# Mutating a nanobody against a ParE toxin

The target is a ParE toxin from Isosphaeraceae.

Target sequence: MIGRYRLLPAADRDLDEQAGYLADNASLETALRYYDNAAASFATIAGMPGMGEHWESADLRLAGLRVWRIEGFEKHLIFYRHGDDGIDIVRVLHGARDIPSILESAAEE

Starting nanobody, numbered sequentially along the chain: QVQLVESGGGLVQAGGSLRLSCAASGSTISRNIVGWYRQAPGKQRELVAAIYSSDSTEYADSVKGRFTLSRDNAKNTVYLQMNSLKPEDTAVYYCNVFRIGDYWGQGTQVTVSS

Folding the sequences together gives this model.
């Protein structure tokens, strides 16, 4: 059985924001490739959810979070959690950002 | 999740005008890049016009000055105004929303007679 993934609303917004940035600063082709490669990476981790590294946090709301990189966009990190019927894609963030602060703020909400 | 319906195609004489609509449902597309593509028989699909999330627009050279792309976020719809139509504009026109999941409409036929 091929694993399933669910894209949570914040991750959906993350992708659109990054693609818009890439379109403005690189090209429409790059923005389309970003979506394609993100989808391929989601499918990869959905098929083998244990491949991502654990995200270490004292915040219990972030328990079980794992990290994977988008193929071809290696600075873009997929944050996901194993669920009952596949995985949840929680956020997609650029590695240069203050990721701990972003993740802890989103968990509060 | 996003459903796209193109409309506004038809048969028109050379020099005429048509306005194509791409109406989205299921999700808001106001922050997405939207592209209009066309495919003539026996040819590859080509990008004709795109509206960016910033609302700036880009056009293929073959349609610049004749086609205008606009967005109505209240109606969750993107419009392609096509003026001074030529027989070489004959194609099936598709809208595509730049979003995870690769959402396309069914297309609308535009036929420009000489």
């Amino acid at each position: 059985m091929i694993g399933r993934y669910r894209l949570l609303p914040a991750a959906d917004r993350d992708l659109d924001e990054q693609a818009g940035y890439l379109a403005d600063n690189a090209s429409l082709e790059t923005a389309l490739r970003y979506y394609d490669n993100a989808a391929a990476s989601f499918a990869t981790i959905a098929g083998m959810p244990g491949m991502g590294e654990h995200w270490e946090s004292a915040d219990l709301r972030l328990a079980g979070l794992r990290v994977w990189r988008i193929e071809g966009f290696e600075k873009h990190l997929i944050f996901y959690r194993h669920g009952d019927d596949g995985i949840d894609i929680v956020r997609v963030l650029h590695g240069a950002r203050d990721i701990p602060s972003i993740l802890e703020s989103a968990a509060e909400e | 999740q996003v459903q796209l319906v193109e409309s506004g195609g038809g048969l028109v004489q050379a020099g005429g005008s048509l306005r194509l609509s791409c109406a989205a449902s299921g999700s808001t597309i106001s922050r997405n890049i939207v592209g209009w593509y066309r495919q003539a028989p026996g040819k590859q699909r080509e990008l004709v016009a795109a509206i960016y999330s910033s609302d700036s627009t880009e056009y293929a050279d073959s349609v610049k000055g004749r086609f205008t792309l606009s967005r109505d976020n209240a109606k969750n719809t993107v419009y392609l105004q096509m003026n001074s139509l030529k027989p070489e504009d004959t194609a099936v026109y598709y809208c595509n929303v730049f979003r995870i999941g690769d959402y396309w409409g069914q297309g609308t036929q535009v036929t420009v007679s000489s």

All structures and binding changes here come from computation, not lab measurement.

## 1. Ile100Leu

The binder's Ile100, in CDR3, packs against target Leu7, Leu15, Tyr35 and Ala39. With leucine there, the binder is predicted to associate far less readily than the starting design, which remains the working design. No reliable pose emerges. The two residues are isomers, so this hydrophobic site probably cares about where the side chain branches.

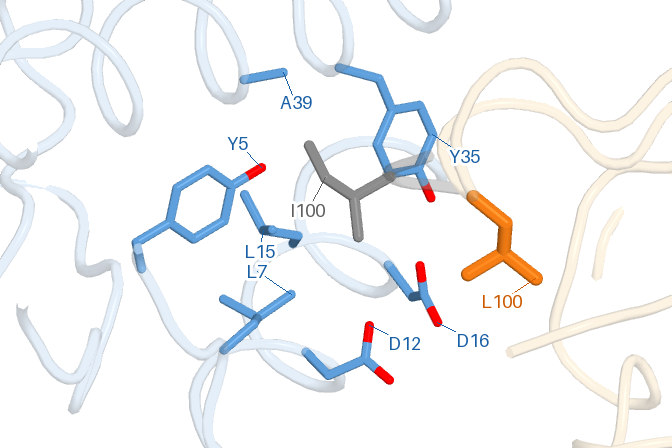
Ile100Leu overlaid on the earlier pose near target Leu7, Leu15 and Tyr35, with the old side chain gray, the new one orange and target residues blue. The close-ups each come from a single predicted structure, whose polar contacts are dashed; only those that persist from model to model count as bonds in the text.

## 2. Asn32Leu and Tyr52Ser

Asn32 in CDR1 hydrogen-bonds to target Asp16, while Tyr52 in CDR2 rests on target Ala23 and Leu28. This variant is predicted to lose much of its affinity and is dropped. Its placement is uncertain, and either the missing polar group or the missing ring could be responsible.

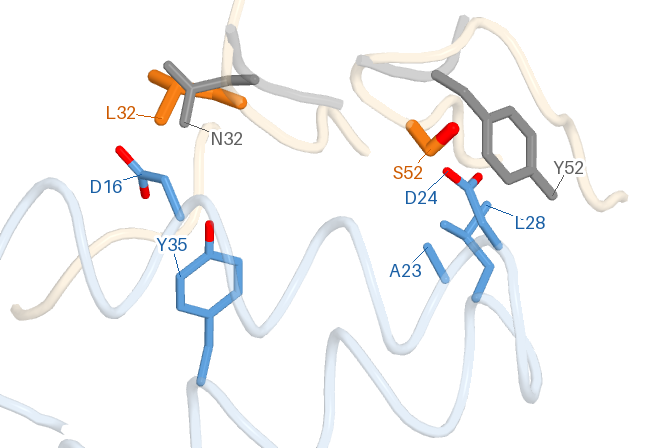
Asn32Leu and Tyr52Ser near target Asp16, Ala23 and Leu28.

## 3. Asn32Leu

Here only Asn32, the partner of target Asp16, changes. Predicted affinity falls far below the working design's, with no dependable pose. This mutation is therefore damaging on its own, probably because leucine cannot donate a hydrogen bond to the carboxylate.

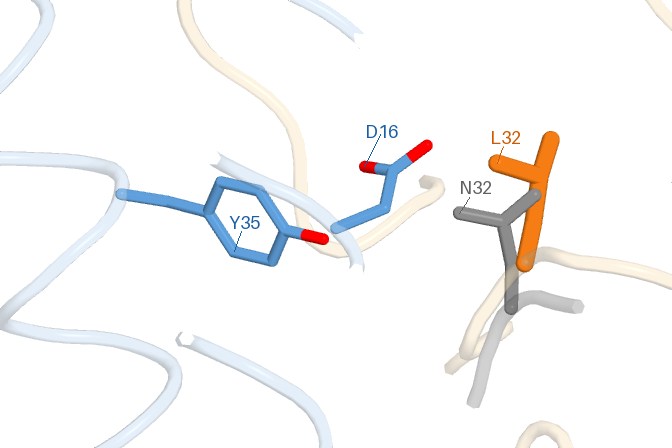
Asn32Leu beside target Asp16 and Tyr35.

## 4. Phe98Ile and Ile100Leu

In CDR3, Phe98 lies against target Leu28 and Leu32 and makes a backbone hydrogen bond to Tyr35, while Ile100 fills its hydrophobic site. The modelled variant associates far less readily and has no clear placement. Ile100Leu does that alone, so we learn little about Phe98Ile.

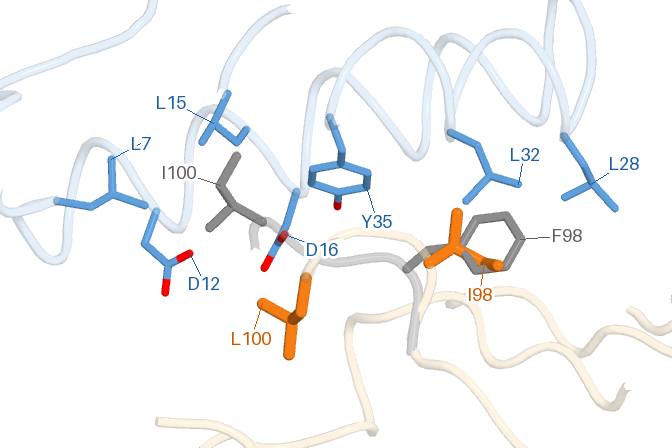
Phe98Ile and Ile100Leu on the earlier pose, near target Leu15, Leu32 and Tyr35.

## 5. Tyr52Ser and Ile100Leu

These mutations replace the ring on target Ala23 and Leu28 and the isoleucine by target Leu7 and Leu15. The binder suffers a large predicted loss of affinity and finds no settled pose. Again, Ile100Leu could account for that, leaving the serine's effect unclear.

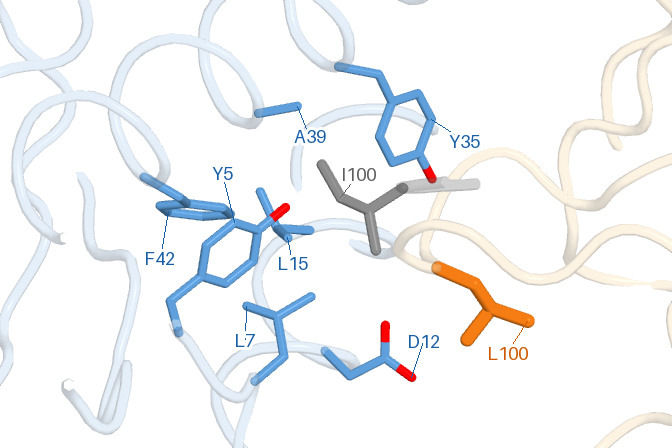
Ile100Leu near target Leu7, Leu15 and Phe42.

## 6. Phe98Val

Valine replaces the ring that covers target Leu28 and Leu32. Computed affinity drops sharply, and the complex is poorly defined. Lost packing may contribute, or a residue branched at its beta carbon may distort this part of CDR3.

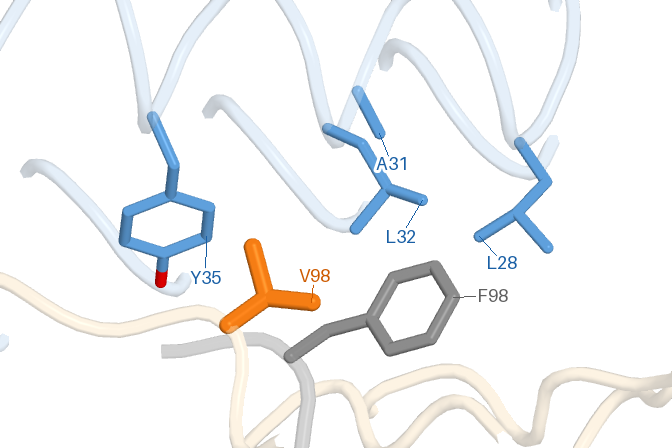
Phe98Val near target Leu28, Leu32 and Tyr35.

## 7. Ile33Thr

Ile33 in CDR1 packs against target Leu28. The threonine variant is expected to associate much less readily, and it cannot be placed with confidence. Threonine keeps the branching but is smaller and polar, likely a poor match for a leucine surface.

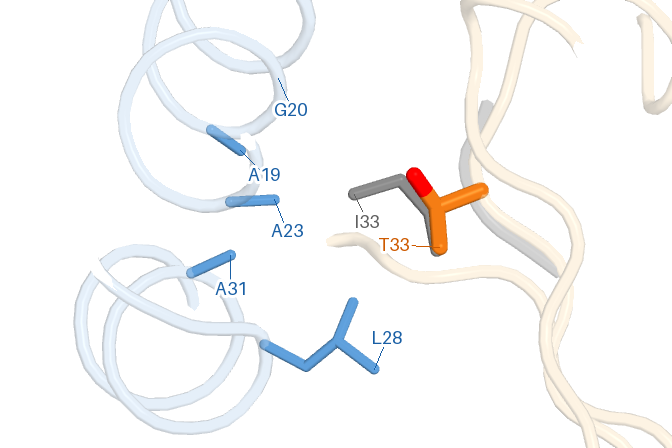
Ile33Thr on the earlier pose, near target Ala19, Ala23 and Leu28.

## 8. Arg31Thr

Arg31 in CDR1 has no consistent contact with the target. The variant loses a great deal of predicted affinity, and no reliable pose appears. The contacts don't explain this.

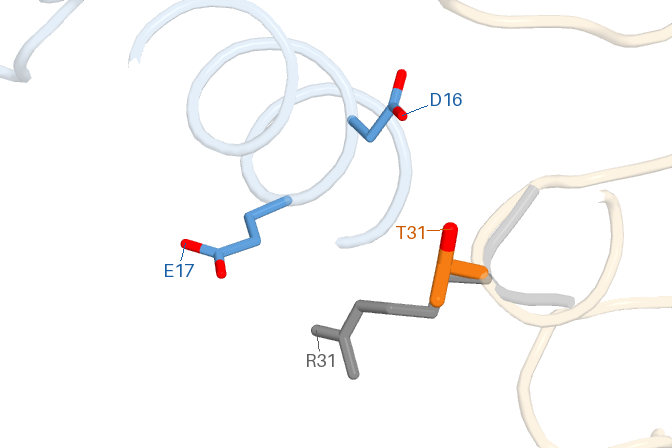
Arg31Thr on the earlier pose, near target Asp16 and Glu17.

## 9. Asn32Met

Methionine replaces the amide bonded to target Asp16. Predicted affinity is far lower and the pose uncertain, so the starting sequence is still the working design. A flexible nonpolar side chain fares as leucine did, suggesting that the hydrogen bond is what matters.

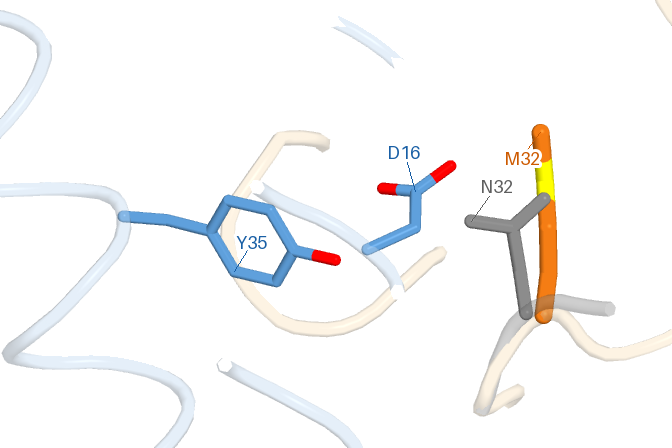
Asn32Met on the earlier pose, beside target Asp16 and Tyr35.

## 10. Phe98Pro and Arg99Lys

Phe98 contacts target Leu28, Leu32 and Tyr35, and its CDR3 neighbor Arg99 forms a salt bridge with target Asp12. This variant is predicted to associate far more readily and becomes the working design.

Pro98 packs on target Leu32 and Tyr35, without the old backbone hydrogen bond. Lys99 pairs with both Asp12 and Asp16 and also leans on Tyr35. Elsewhere, the binder's Ile33 reaches target Ala19, and its Ser54 hydrogen-bonds to target Asp24. Proline may stiffen the loop while lysine fits between the acids, but neither mutation can be credited alone.

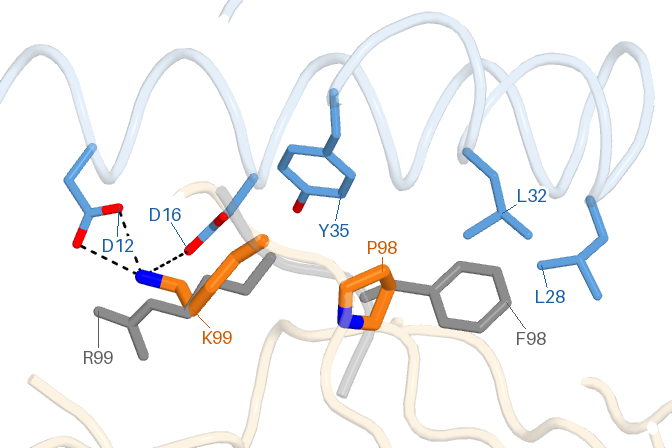
Phe98Pro and Arg99Lys with target Asp12, Asp16, Leu32 and Tyr35.

## 11. Tyr52Leu

Tyr52 sits on target Ala23 and Leu28. The leucine variant gains predicted affinity and is carried forward as the working design. Leu52 keeps the Ala23 contact but not Leu28, and the binder's Ile33 loses target Ala19. Added contact is not the explanation, though a compact hydrophobic group may sit more comfortably against this helix.

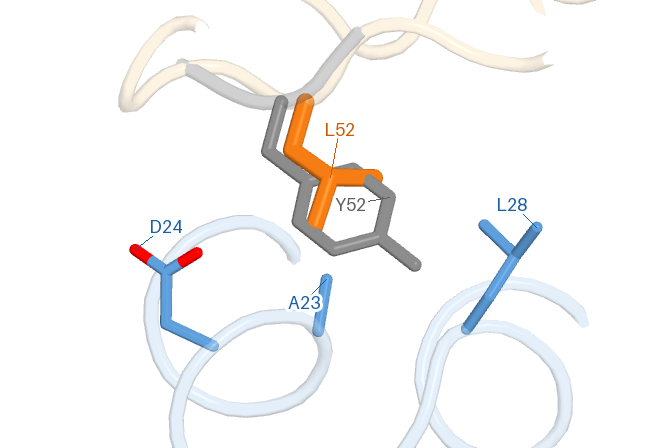
Tyr52Leu near target Ala23, Asp24 and Leu28.

## 12. Ser53Lys and Ser54Arg

In CDR2, Ser53 grazes target Gly20 and Ser54 hydrogen-bonds to target Asp24. Modelled affinity decreases steeply, with no trustworthy pose, and the pair is discarded. Positive charges might seem to suit an acidic surface, but one or both long side chains may not fit so close to the helix.

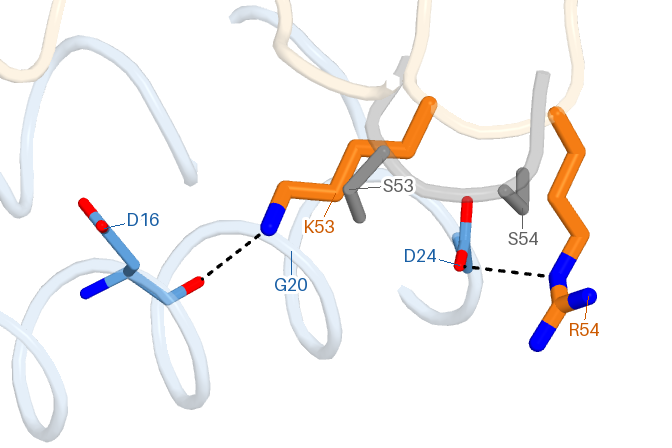
Ser53Lys and Ser54Arg near target Asp16, Gly20 and Asp24.

## 13. Ala50Trp

Ala50 in CDR2 only brushes target Leu28. The tryptophan variant is predicted to associate less readily and is not kept. Trp50 does pack against Leu28, but its bulk may strain the surrounding fit.

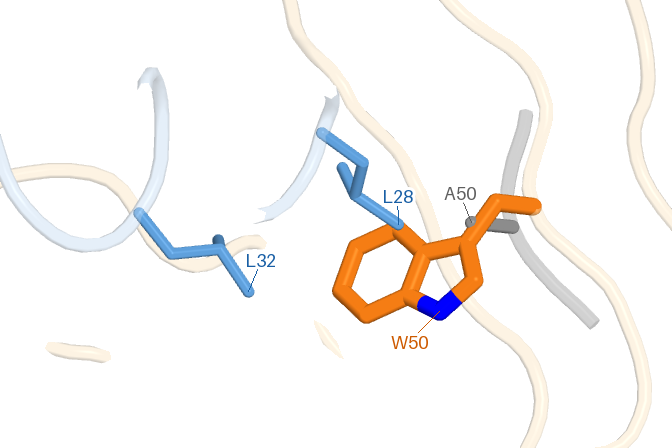
Ala50Trp near target Leu28 and Leu32.

## 14. Leu52Met and Lys99Leu

Leu52 touches target Ala23, while Lys99 bridges target Asp12 and Asp16 and lies against Tyr35. The binder is expected to lose much of its affinity, and its position becomes uncertain. Removing the charge is the likelier cause, although the methionine's effect is not isolated.

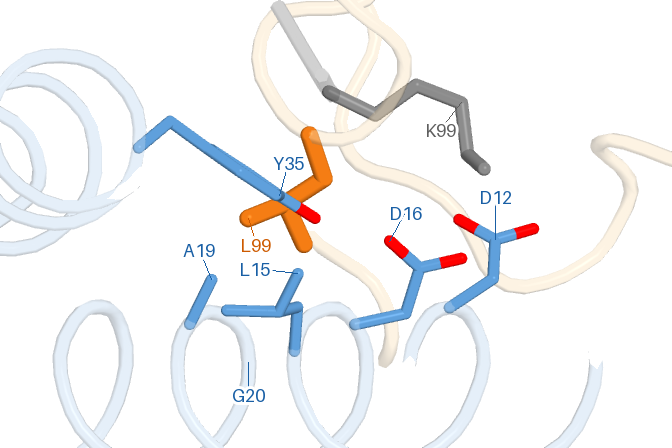
Lys99Leu on the earlier pose, near target Asp12, Asp16 and Tyr35.

## 15. Leu52Ser

Serine alone replaces the leucine on target Ala23. Computed affinity falls far below the working design's, without a dependable pose. Position 52 apparently needs more nonpolar surface than serine offers.

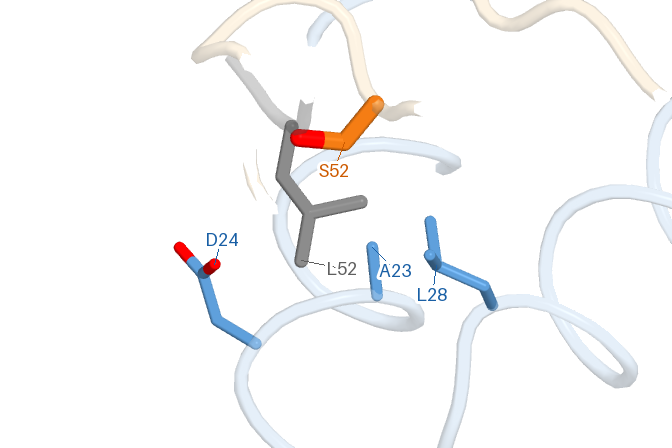
Leu52Ser near target Ala23, Asp24 and Leu28.

## 16. Arg31Asn and Ser53Pro

In the working design, Arg31 lightly touches target Arg13, and Ser53 skims target Gly20. The variant is predicted to associate about as readily, so the working design stays. Asn31 brushes target Asp16, and Pro53 packs on Gly20. Arginine is evidently not essential at 31 in this setting, which leaves the threonine result unexplained.

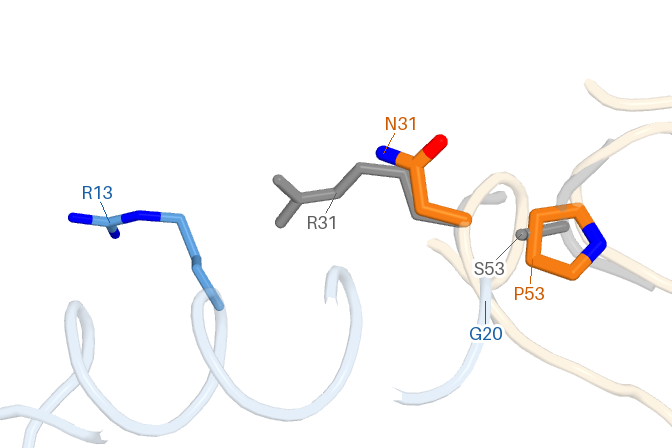
Arg31Asn and Ser53Pro with target Arg13 and Gly20.

## 17. Lys99Ile

This mutation changes only the lysine that engages target Asp12, Asp16 and Tyr35. The binder loses predicted affinity by a wide margin and has no clear pose. Isoleucine could plausibly pack on the tyrosine but offers the aspartates nothing, which points to a need for positive charge.

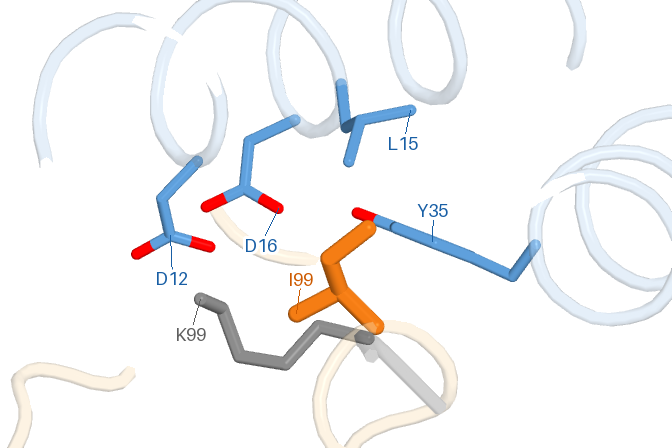
Lys99Ile on the earlier pose, near target Asp12, Asp16 and Tyr35.

## 18. Leu52Phe and Ile100Val

Leu52 rests on target Ala23, and Ile100 now contacts target Leu7, Leu15, Tyr35, Ala39 and Phe42. Predicted affinity roughly matches that of the working design, which is retained. Phe52 reaches both Ala23 and Leu28, while Val100 keeps only Leu7 and Ala39. Valine shares isoleucine's beta branching, which may be why it is tolerated where leucine was not, though the background differs and Phe52 could be compensating.

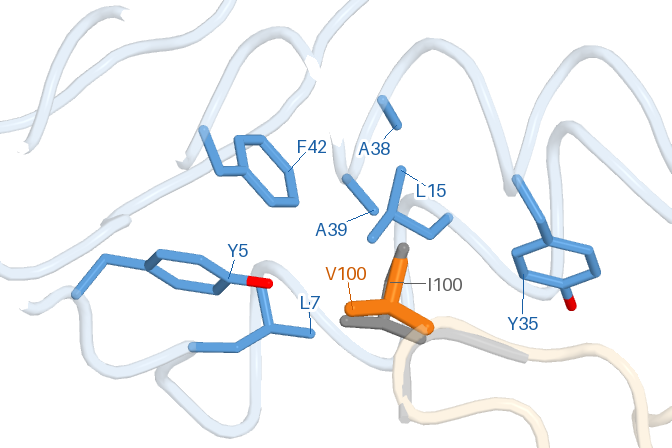
Ile100Val near target Leu7, Leu15, Ala39 and Phe42.

## 19. Pro98Trp

Pro98 in the working design packs against target Leu32. The tryptophan variant is predicted to associate far less readily and is set aside. Trp98 touches target Leu28, Ala31, Leu32 and Tyr35 and restores the backbone hydrogen bond, while the binder's Leu52 and Glu58 also meet Leu28. However, Lys99 no longer packs on Tyr35. Loop shape and the lysine's seating may matter more than buried bulk.

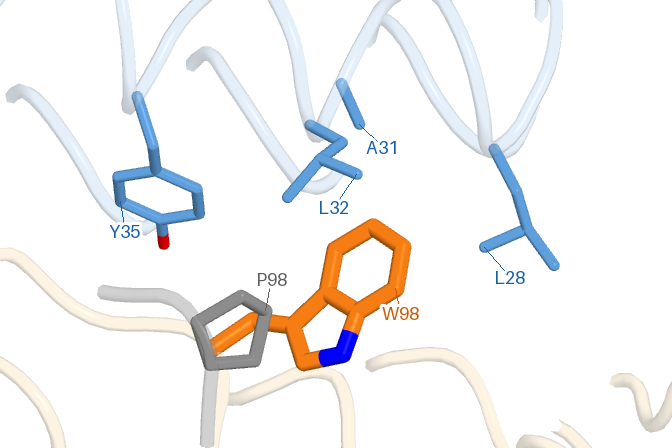
Pro98Trp with target Leu28, Ala31, Leu32 and Tyr35.

## What this target wants

The best design overall is variant 11, carrying Tyr52Leu, Phe98Pro and Arg99Lys. It has a confidently modelled interface and far higher predicted affinity than the start.

Final sequence: QVQLVESGGGLVQAGGSLRLSCAASGSTISRNIVGWYRQAPGKQRELVAAILSSDSTEYADSVKGRFTLSRDNAKNTVYLQMNSLKPEDTAVYYCNVPKIGDYWGQGTQVTVSS

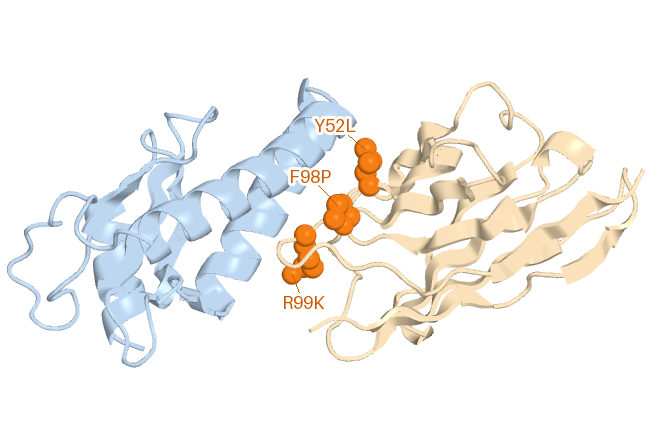
The final complex, with the target pale blue, the binder pale orange and the changed side chains as orange spheres.

The predictions favor a CDR3 with Pro98 against target Leu32, a positive Lys99 between target Asp12 and Asp16, and a beta-branched hydrophobic residue at 100. Isoleucine there reaches target Leu7, Leu15, Tyr35, Ala39 and Phe42.

In the other loops, they favor hydrogen-bond donors facing the acids, with Asn32 at target Asp16 and Ser54 at target Asp24. Nonpolar side chains are preferred at 33 and 52, with isoleucine on target Leu28 and leucine on target Ala23.

They argue against nonpolar residues at 32 or 99, small polar ones at 33 or 52, threonine at 31, valine at 98, leucine at 100, and long basic residues at 53 and 54 together. Tryptophan at 50 or 98 adds contact yet lowers predicted affinity, so fit and polar pairing appear to count for more than size.